Interviewer: What is the target?

Designer: It is a Sel1 repeat-containing protein from Colwelliaceae, possibly a single domain of it.

Interviewer: And the site?

Designer: A mostly helical surface mixing aromatic, aliphatic and polar side chains. All structures and binding effects here are computed predictions, not experimental measurements.

Interviewer: The target sequence is: MNKLMSNFTLLMVLLATSFFSHSMSDKLMEIEDYNKELKAAIRLYKENNYDKALPQLELFAKRGDKMSQYIVGTMYLNGQGTPQDLAKSYAWLTVANEQKSKAWLLPLKMLEEKLPADYLKTLNVEGEKYVTLYGAKSQRLKCKNERELGSKQPIHRCKKIEVKNGHYFVDEHQTYNAMID

The starting nanobody is: EVQLVESGGGLVQPGGSLRLSCAASGFSIGSILPIGWVRRAPGKGEELVARISAYDGDTSYADSVKGRFTISADISKNTAYLQMNSLRVEDTAVYYCARPIYDPFPGGFVPDYWGQGTLVTVSS

Predicted structure:
């Protein structure tokens, strides 16, 4: 018979064991499944199904996917699948720009030119938090210059590292966010 | 959902005036993203006529309408206006209200159209 105290004890134990474990085995996802789900999320966006696309793309943005971070940042700017949210837009675009893509800087620069300096200072603090949680270091990306087919100039790319044969590390920090909020 | 509803078009003689309205819903025109008017004349491409950033009051006009057209915004009514004075036959077009959105593919701000436009005919 589940009592309220028993439910809290079970929940606290589950949270504590998850929080104490720095083993990454429970946060592994097969690359094929990862890629299939990410493609499905991007397809929802390209079909203008923003209500379904946003939560799925934001999941991959939290997992460190640079394209997802960029798309989600623009969705918060445009109000696609969400009311416009300039703070979330700025934070996701900040993390996305670890990729150093010149095209991706345009909406970030527009925000920096239009918003008051005091507000930008607050947004930069939130952006640094997002980099800490969802950036390349935390999400195990390797950033390097790569040569594209048909291009003579290398392009800077940040890609997830395979951490076990056929697997990526995934950590959305959902438990951490729930404890903080 | 986003909606933009154009109104105020009609038939007018050269030298006359019209005021177009763009009623917006689903977003605020007080956003840092501007709102504007684009026109399409028969047999011609699109021309950006005027834009306003209601956030800071910044305006921009096509050379063809400077001094004759005035764009304005009323944030409390979430409505943008285009006052068109000294109308000429070449101003005959369908006028569309648009807001920019950022399109990440290929990367850039593009107009986002939602209404059917409003027809302005300048003729004797």
């Amino acid at each position: 018979m589940n009592k309220l105290m028993s439910n809290f004890t079970l929940l606290m134990v589950l949270l504590a064991t998850s929080f104490f474990s720095h083993s990454m085995s429970d946060k592994l996802m097969e690359i094929e499944d990862y890629n299939k789900e990410l493609k499905a999320a991007i397809r929802l966006y390209k079909e203008n199904n923003y209500d379904k696309a946003l939560p799925q793309l934001e999941l991959f943005a939290k997992r460190g996917d640079k394209m997802s971070q960029y798309i989600v940042g623009t969705m918060y700017l445009n109000g696609q699948g969400t009311p416009q949210d300039l703070a979330k837009s700025y934070a996701w675009l900040t993390v996305a720009n670890e990729q150093k893509s010149k095209a991706w800087l345009l909406p970030l620069k527009m925000l920096e030119e239009k918003l008051p300096a005091d507000y930008l200072k607050t947004l930069n603090v939130e952006g640094e938090k997002y980099v800490t949680l969802y950036g390349a270091k935390s999400q195990r990306l390797k950033c390097k210059n790569e040569r594209e087919l048909g291009s003579k100039q290398p392009i800077h790319r940040c890609k997830k590292i395979e951490v076990k044969n056929g697997h990526y590390f995934v950590d959305e920090h959902q438990t951490y966010n729930a404890m903080i909020d | 959902e986003v909606q933009l509803v154009e109104s105020g078009g009609g038939l007018v003689q050269p030298g006359g005036s019209l005021r177009l309205s763009c009623a917006a819903s689903g977003f605020s025109i007080g956003s840092i993203l501007p709102i504007g008017w684009v026109r399409r004349a028969p047999g011609k491409g699109e021309e950006l006529v005027a834009r306003i950033s209601a956030y800071d009051g910044d305006t921009s006009y096509a050379d063809s309408v400077k001094g004759r057209f005035t764009i304005s915004a009323d944030i409390s009514k979430n409505t943008a206006y285009l006052q068109m004075n000294s109308l000429r036959v070449e101003d005959t077009a369908v006028y569309y209200c648009a807001r920019p959105i950022y399109d990440p593919f290929p990367g850039g701000f593009v107009p986002d159209y939602w209404g059917q436009g409003t027809l302005v005919t300048v003729s004797s």

How are residues numbered?

Designer: Sequentially along each chain, without an antibody scheme. Mutations are always in the nanobody, and each trial is compared with the baseline, the best design so far.

Interviewer: Should D56H go into affinity maturation?

Designer: It's optional; predicted binding is about the same, so the baseline stays. This CDR2 aspartate forms a salt bridge with target K114. Histidine instead rests against that lysine and hydrogen-bonds to its backbone, perhaps an even trade.

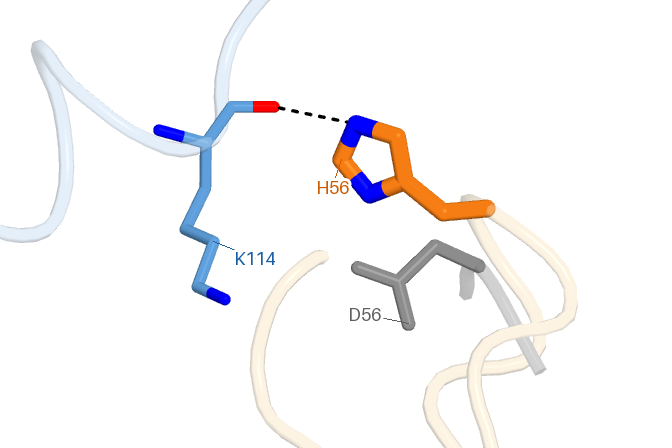
D56H beside target K114, with the old side chain gray, the new one orange and the target blue. Each close-up shows one of several predicted models, with close polar atoms joined by dashes; only those that persist from model to model count as bonds in the text.

Interviewer: Is L33D tolerated without loss of affinity?

Designer: No, predicted affinity falls sharply, and no reliable binding arrangement emerges. This CDR1 leucine only grazes target L77, Q84 and M110, but a charge may be costly in such partly hydrophobic surroundings.

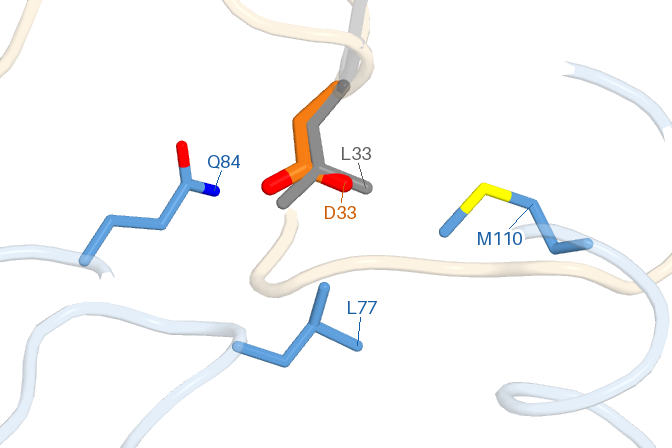
L33D laid onto the earlier pose, with target L77, Q84 and M110.

Interviewer: Would swapping the baseline for Y55W plus Y102R improve our hit?

Designer: No, it's a large predicted setback, with no dependable pose. Binder Y55 merely brushes the target. Y102, in CDR3, lies against target Y70, T74, L106 and P107 and hydrogen-bonds with Y70, N78 and A103. Losing that ring is the likelier cause, though the mutations aren't separated.

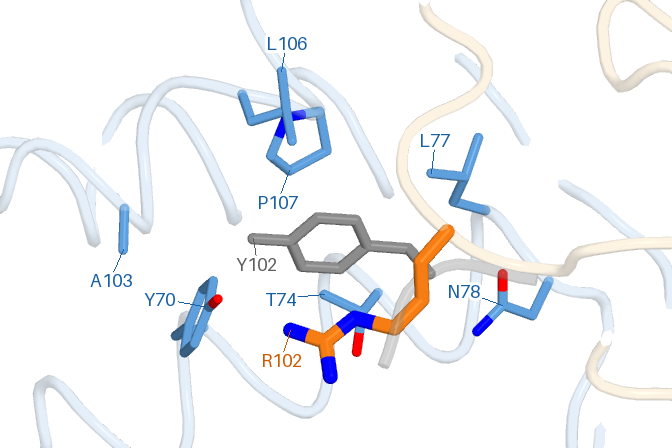
Y102R laid onto the earlier pose, among target residues including Y70, T74, N78 and L106.

Interviewer: Should Y55D with P106E go forward?

Designer: They're optional; modelled binding seems unaffected, and the baseline stands. In CDR2, residue 55 still skims target K114, while CDR3 residue 106 loses a faint touch on target A103. Both appear peripheral.

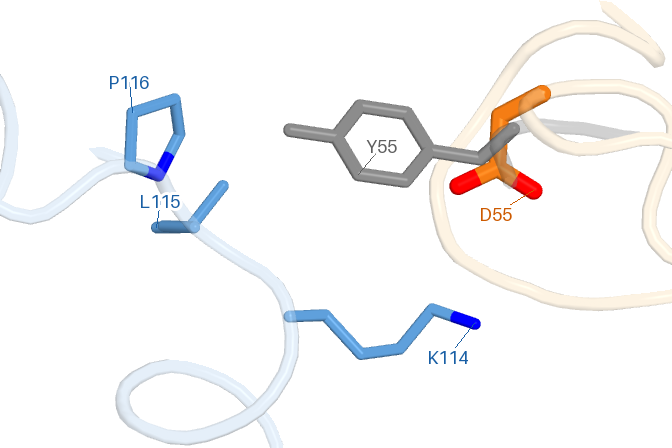
Y55D with target K114, L115 and P116.

Interviewer: Is I32V tolerated?

Designer: Yes, with predicted affinity essentially unchanged, though the baseline keeps isoleucine. In CDR1, it meets target L86, M110, L111, K114 and L115. The shorter valine retains M110, K114 and L115, which apparently suffices.

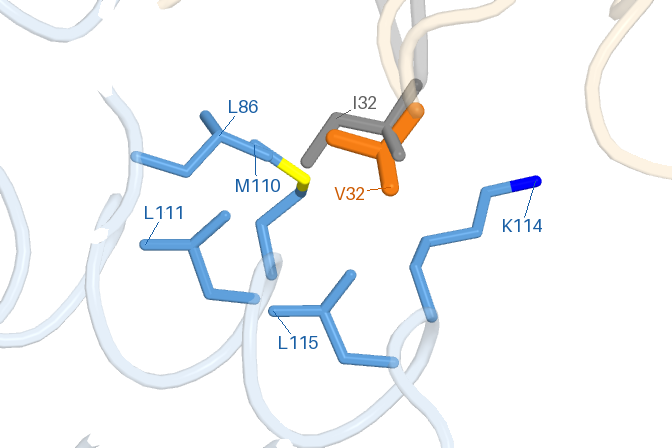
I32V with target L86, M110, L111, K114 and L115.

Interviewer: Would switching to S31D improve our hit?

Designer: Yes, it's a predicted improvement and becomes the baseline. Serine hardly reaches target Q84, whereas aspartate settles against it, and the backbone of binder I32 gains a hydrogen bond to it. Better seating of CDR1 on this polar residue may outweigh lost contacts with target L111 and L77.

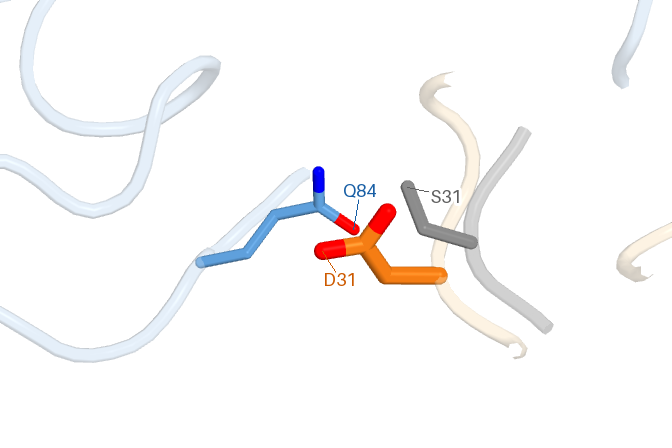
S31D beside target Q84.

Interviewer: Should L33Q with Y55T enter maturation?

Designer: No; they are predicted to undermine binding severely, leaving the pose uncertain. In this baseline, binder L33 contacts target L77, and binder Y55 contacts target L115. Since position 55 has already accepted aspartate, I suspect the polar replacement at 33.

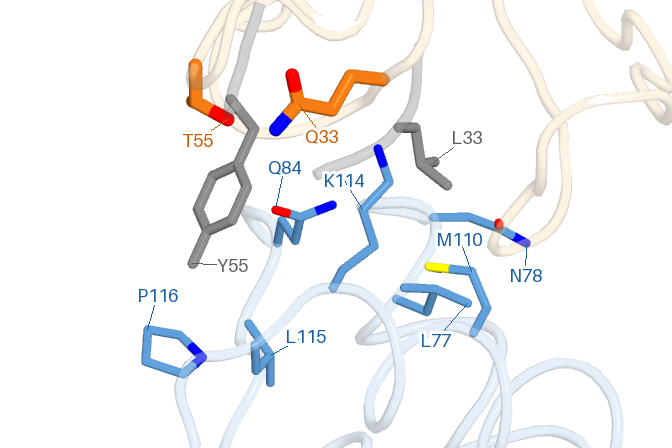
L33Q and Y55T laid onto the earlier pose, near target residues including L77, M110 and L115.

Interviewer: Does affinity survive F105Q?

Designer: No, some is lost in the prediction. This CDR3 phenylalanine spreads across target Y45, K46, M67 and I71, while glutamine just grazes M67. That patch seems to need a broad nonpolar surface.

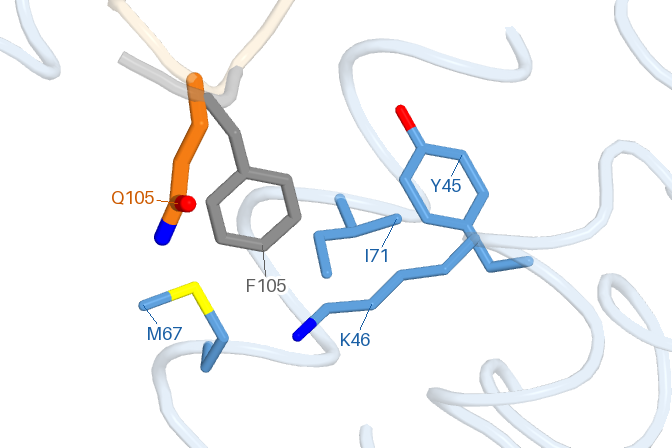
F105Q with target Y45, K46, M67 and I71.

Interviewer: Would I32L plus G108S improve on the baseline?

Designer: No, it's a predicted setback. Leucine keeps the backbone hydrogen bond to target Q84 but loses target L115. In CDR3, serine brushes target L106, where glycine has no stable contact. Either altered branching or a stiffer loop could be responsible.

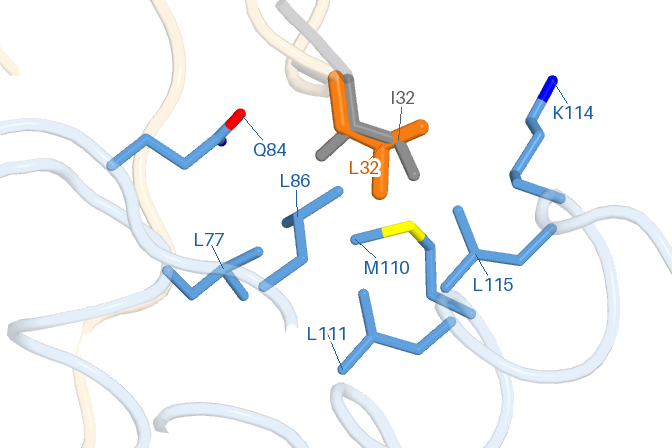
I32L among target residues including Q84, L86, M110 and L115.

Interviewer: Should Y55F with G108E go into maturation?

Designer: Yes; they seem to boost modelled binding, and both join the baseline. The ring at 55, now lacking its hydroxyl, shifts from target L115 to K114. Residue 108 makes no lasting target contact before or after. These contacts don't clearly explain the gain, and neither mutation can take sole credit.

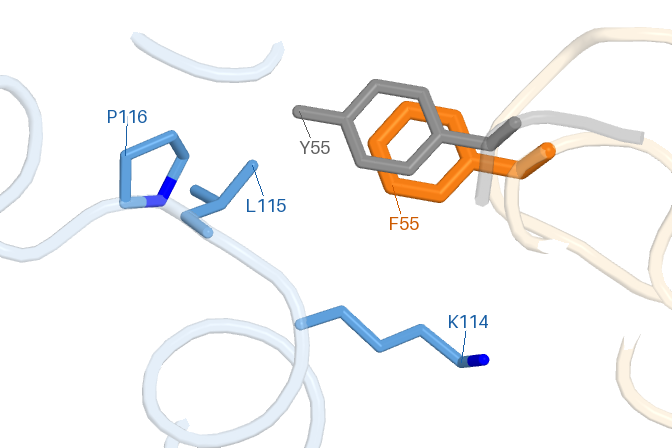
Y55F with target K114, L115 and P116.

Interviewer: Is D103I tolerated without loss of affinity?

Designer: No, predicted affinity drops steeply, and the nanobody can't be placed reliably. This CDR3 aspartate only skims target Y45 and Y70, too little to explain the loss. It may help shape the loop.

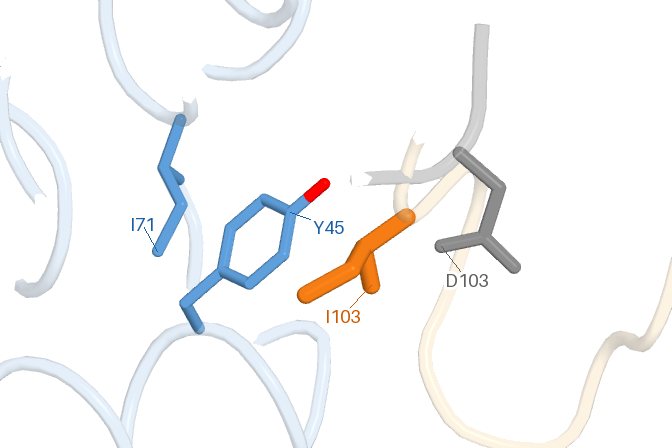
D103I with target Y45 and I71.

Interviewer: Would the S53M variant make a better hit?

Designer: No, it's a major predicted setback. Either side chain at this CDR2 position scarcely reaches target K114. Elsewhere, binder D58 gains a salt bridge to K114, binder Y102 trades target L77 and M110 for Y70, and binder P104 loses target I71. Extra bulk might displace the loops, but the contacts leave the cause unclear.

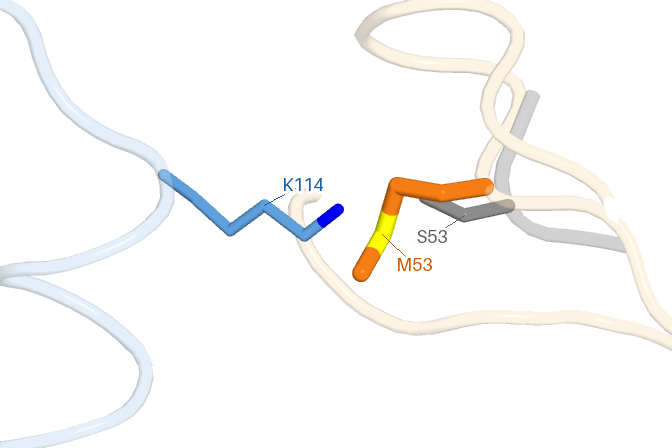
S53M beside target K114.

Interviewer: Should L33T with Y102I be carried forward?

Designer: No; they are expected to weaken binding greatly. Threonine loses leucine's contact with target L77. Isoleucine keeps target T74, L106, P107 and the backbone hydrogen bond to N78, but loses L77 and M110, which tyrosine reaches in this baseline. Both reduce hydrophobic coverage, so either could contribute.

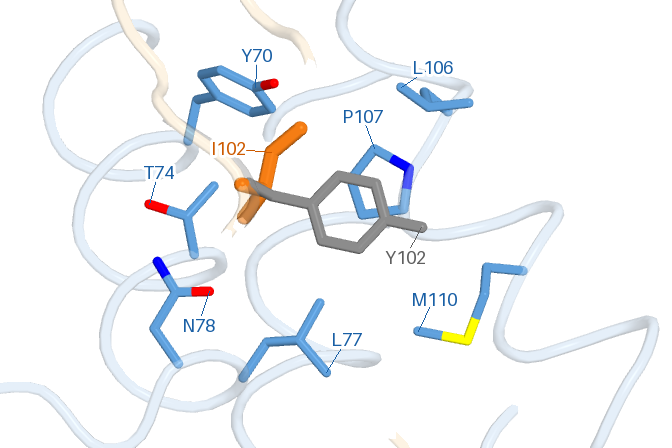
Y102I among target residues including T74, L77, N78 and M110.

Interviewer: Are P106R and D112A tolerated together?

Designer: Yes, and predicted affinity even improves, making this the baseline. Neither new CDR3 residue holds a target contact, and of the old pair only proline grazes target A103. Binder F55 adds target L115, and binder Y102 exchanges target L77 and M110 for packing and a hydrogen bond with Y70. Binder R99 loses its hydrogen bond to target N78. The benefit may be indirect, through loop shape or charge, and can't be assigned to one mutation.

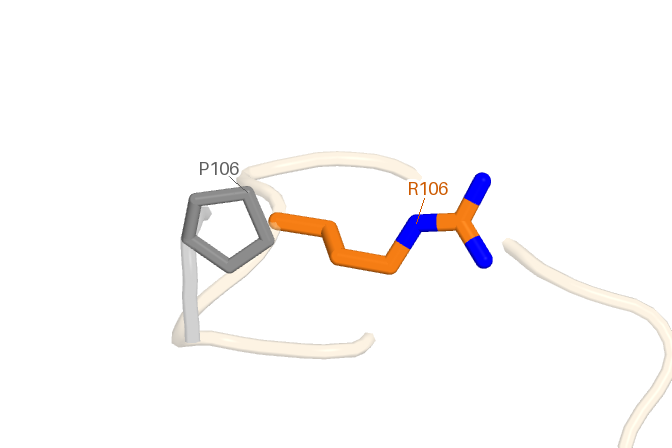
P106R, with no target residue close enough to draw.

Interviewer: Would swapping to I32M plus P104I improve our hit?

Designer: No, the prediction is a setback. Methionine adds target L111 but stops packing against Q84. Isoleucine at 104 adds target I71 and T74 but loses the backbone hydrogen bond to Y70, while binder F105 loses I71. Proline's rigidity may matter more than added contacts, though the pair leaves that unresolved.

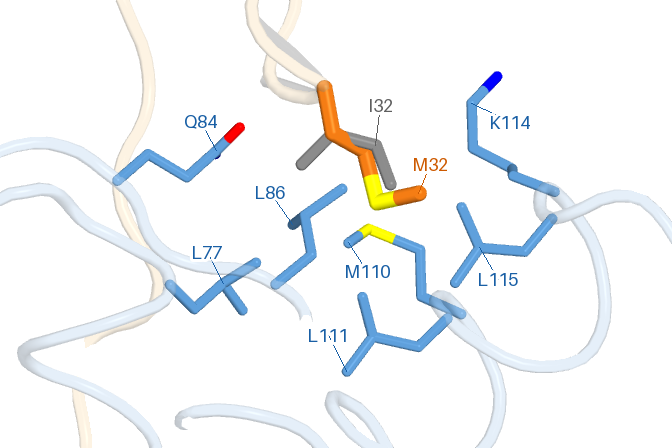
I32M among target residues including Q84, L86, M110 and L111.

Interviewer: Which design comes out best overall?

Designer: The one carrying S31D, Y55F, P106R, G108E and D112A. It is predicted to bind far better than the start, with a confidently modelled interface.

Its sequence is: EVQLVESGGGLVQPGGSLRLSCAASGFSIGDILPIGWVRRAPGKGEELVARISAFDGDTSYADSVKGRFTISADISKNTAYLQMNSLRVEDTAVYYCARPIYDPFRGEFVPAYWGQGTLVTVSS

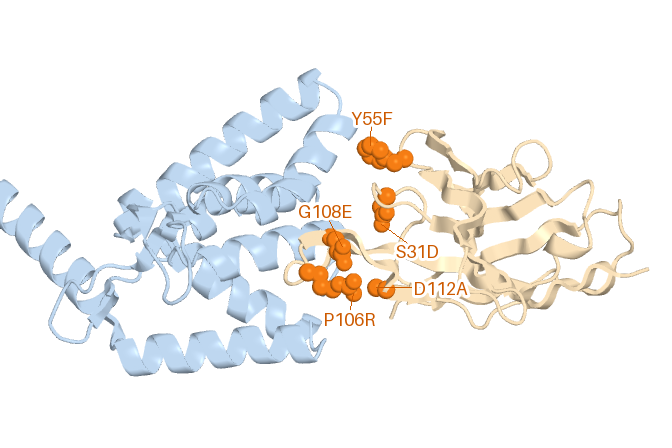
The final complex, with the target pale blue, the binder pale orange and side chains differing from the start as orange spheres.

Interviewer: What does this target want from a binder?

Designer: The predictions favor aromatic CDR3 side chains against its helices: Y102 on target Y70, T74, L106 and P107, F105 on target Y45, K46 and I71, and F109 on target L106 and M110. They also favor keeping binder D103 and probably P104.

In CDR1, they favor aspartate at 31 beside target Q84, isoleucine or valine at 32 against the patch around target M110, and leucine at 33. In CDR2, position 53 appears best kept small, 55 accepts some variety, and 56 can engage target K114 with aspartate or histidine. The mutations at 55, 106, 108 and 112 are supported as gains only in their pairs.

The predictions argue against polar residues at 33 or 105, bulk at 53, a hydrophobic replacement at 103 and, on paired evidence alone, giving up the tyrosine at 102.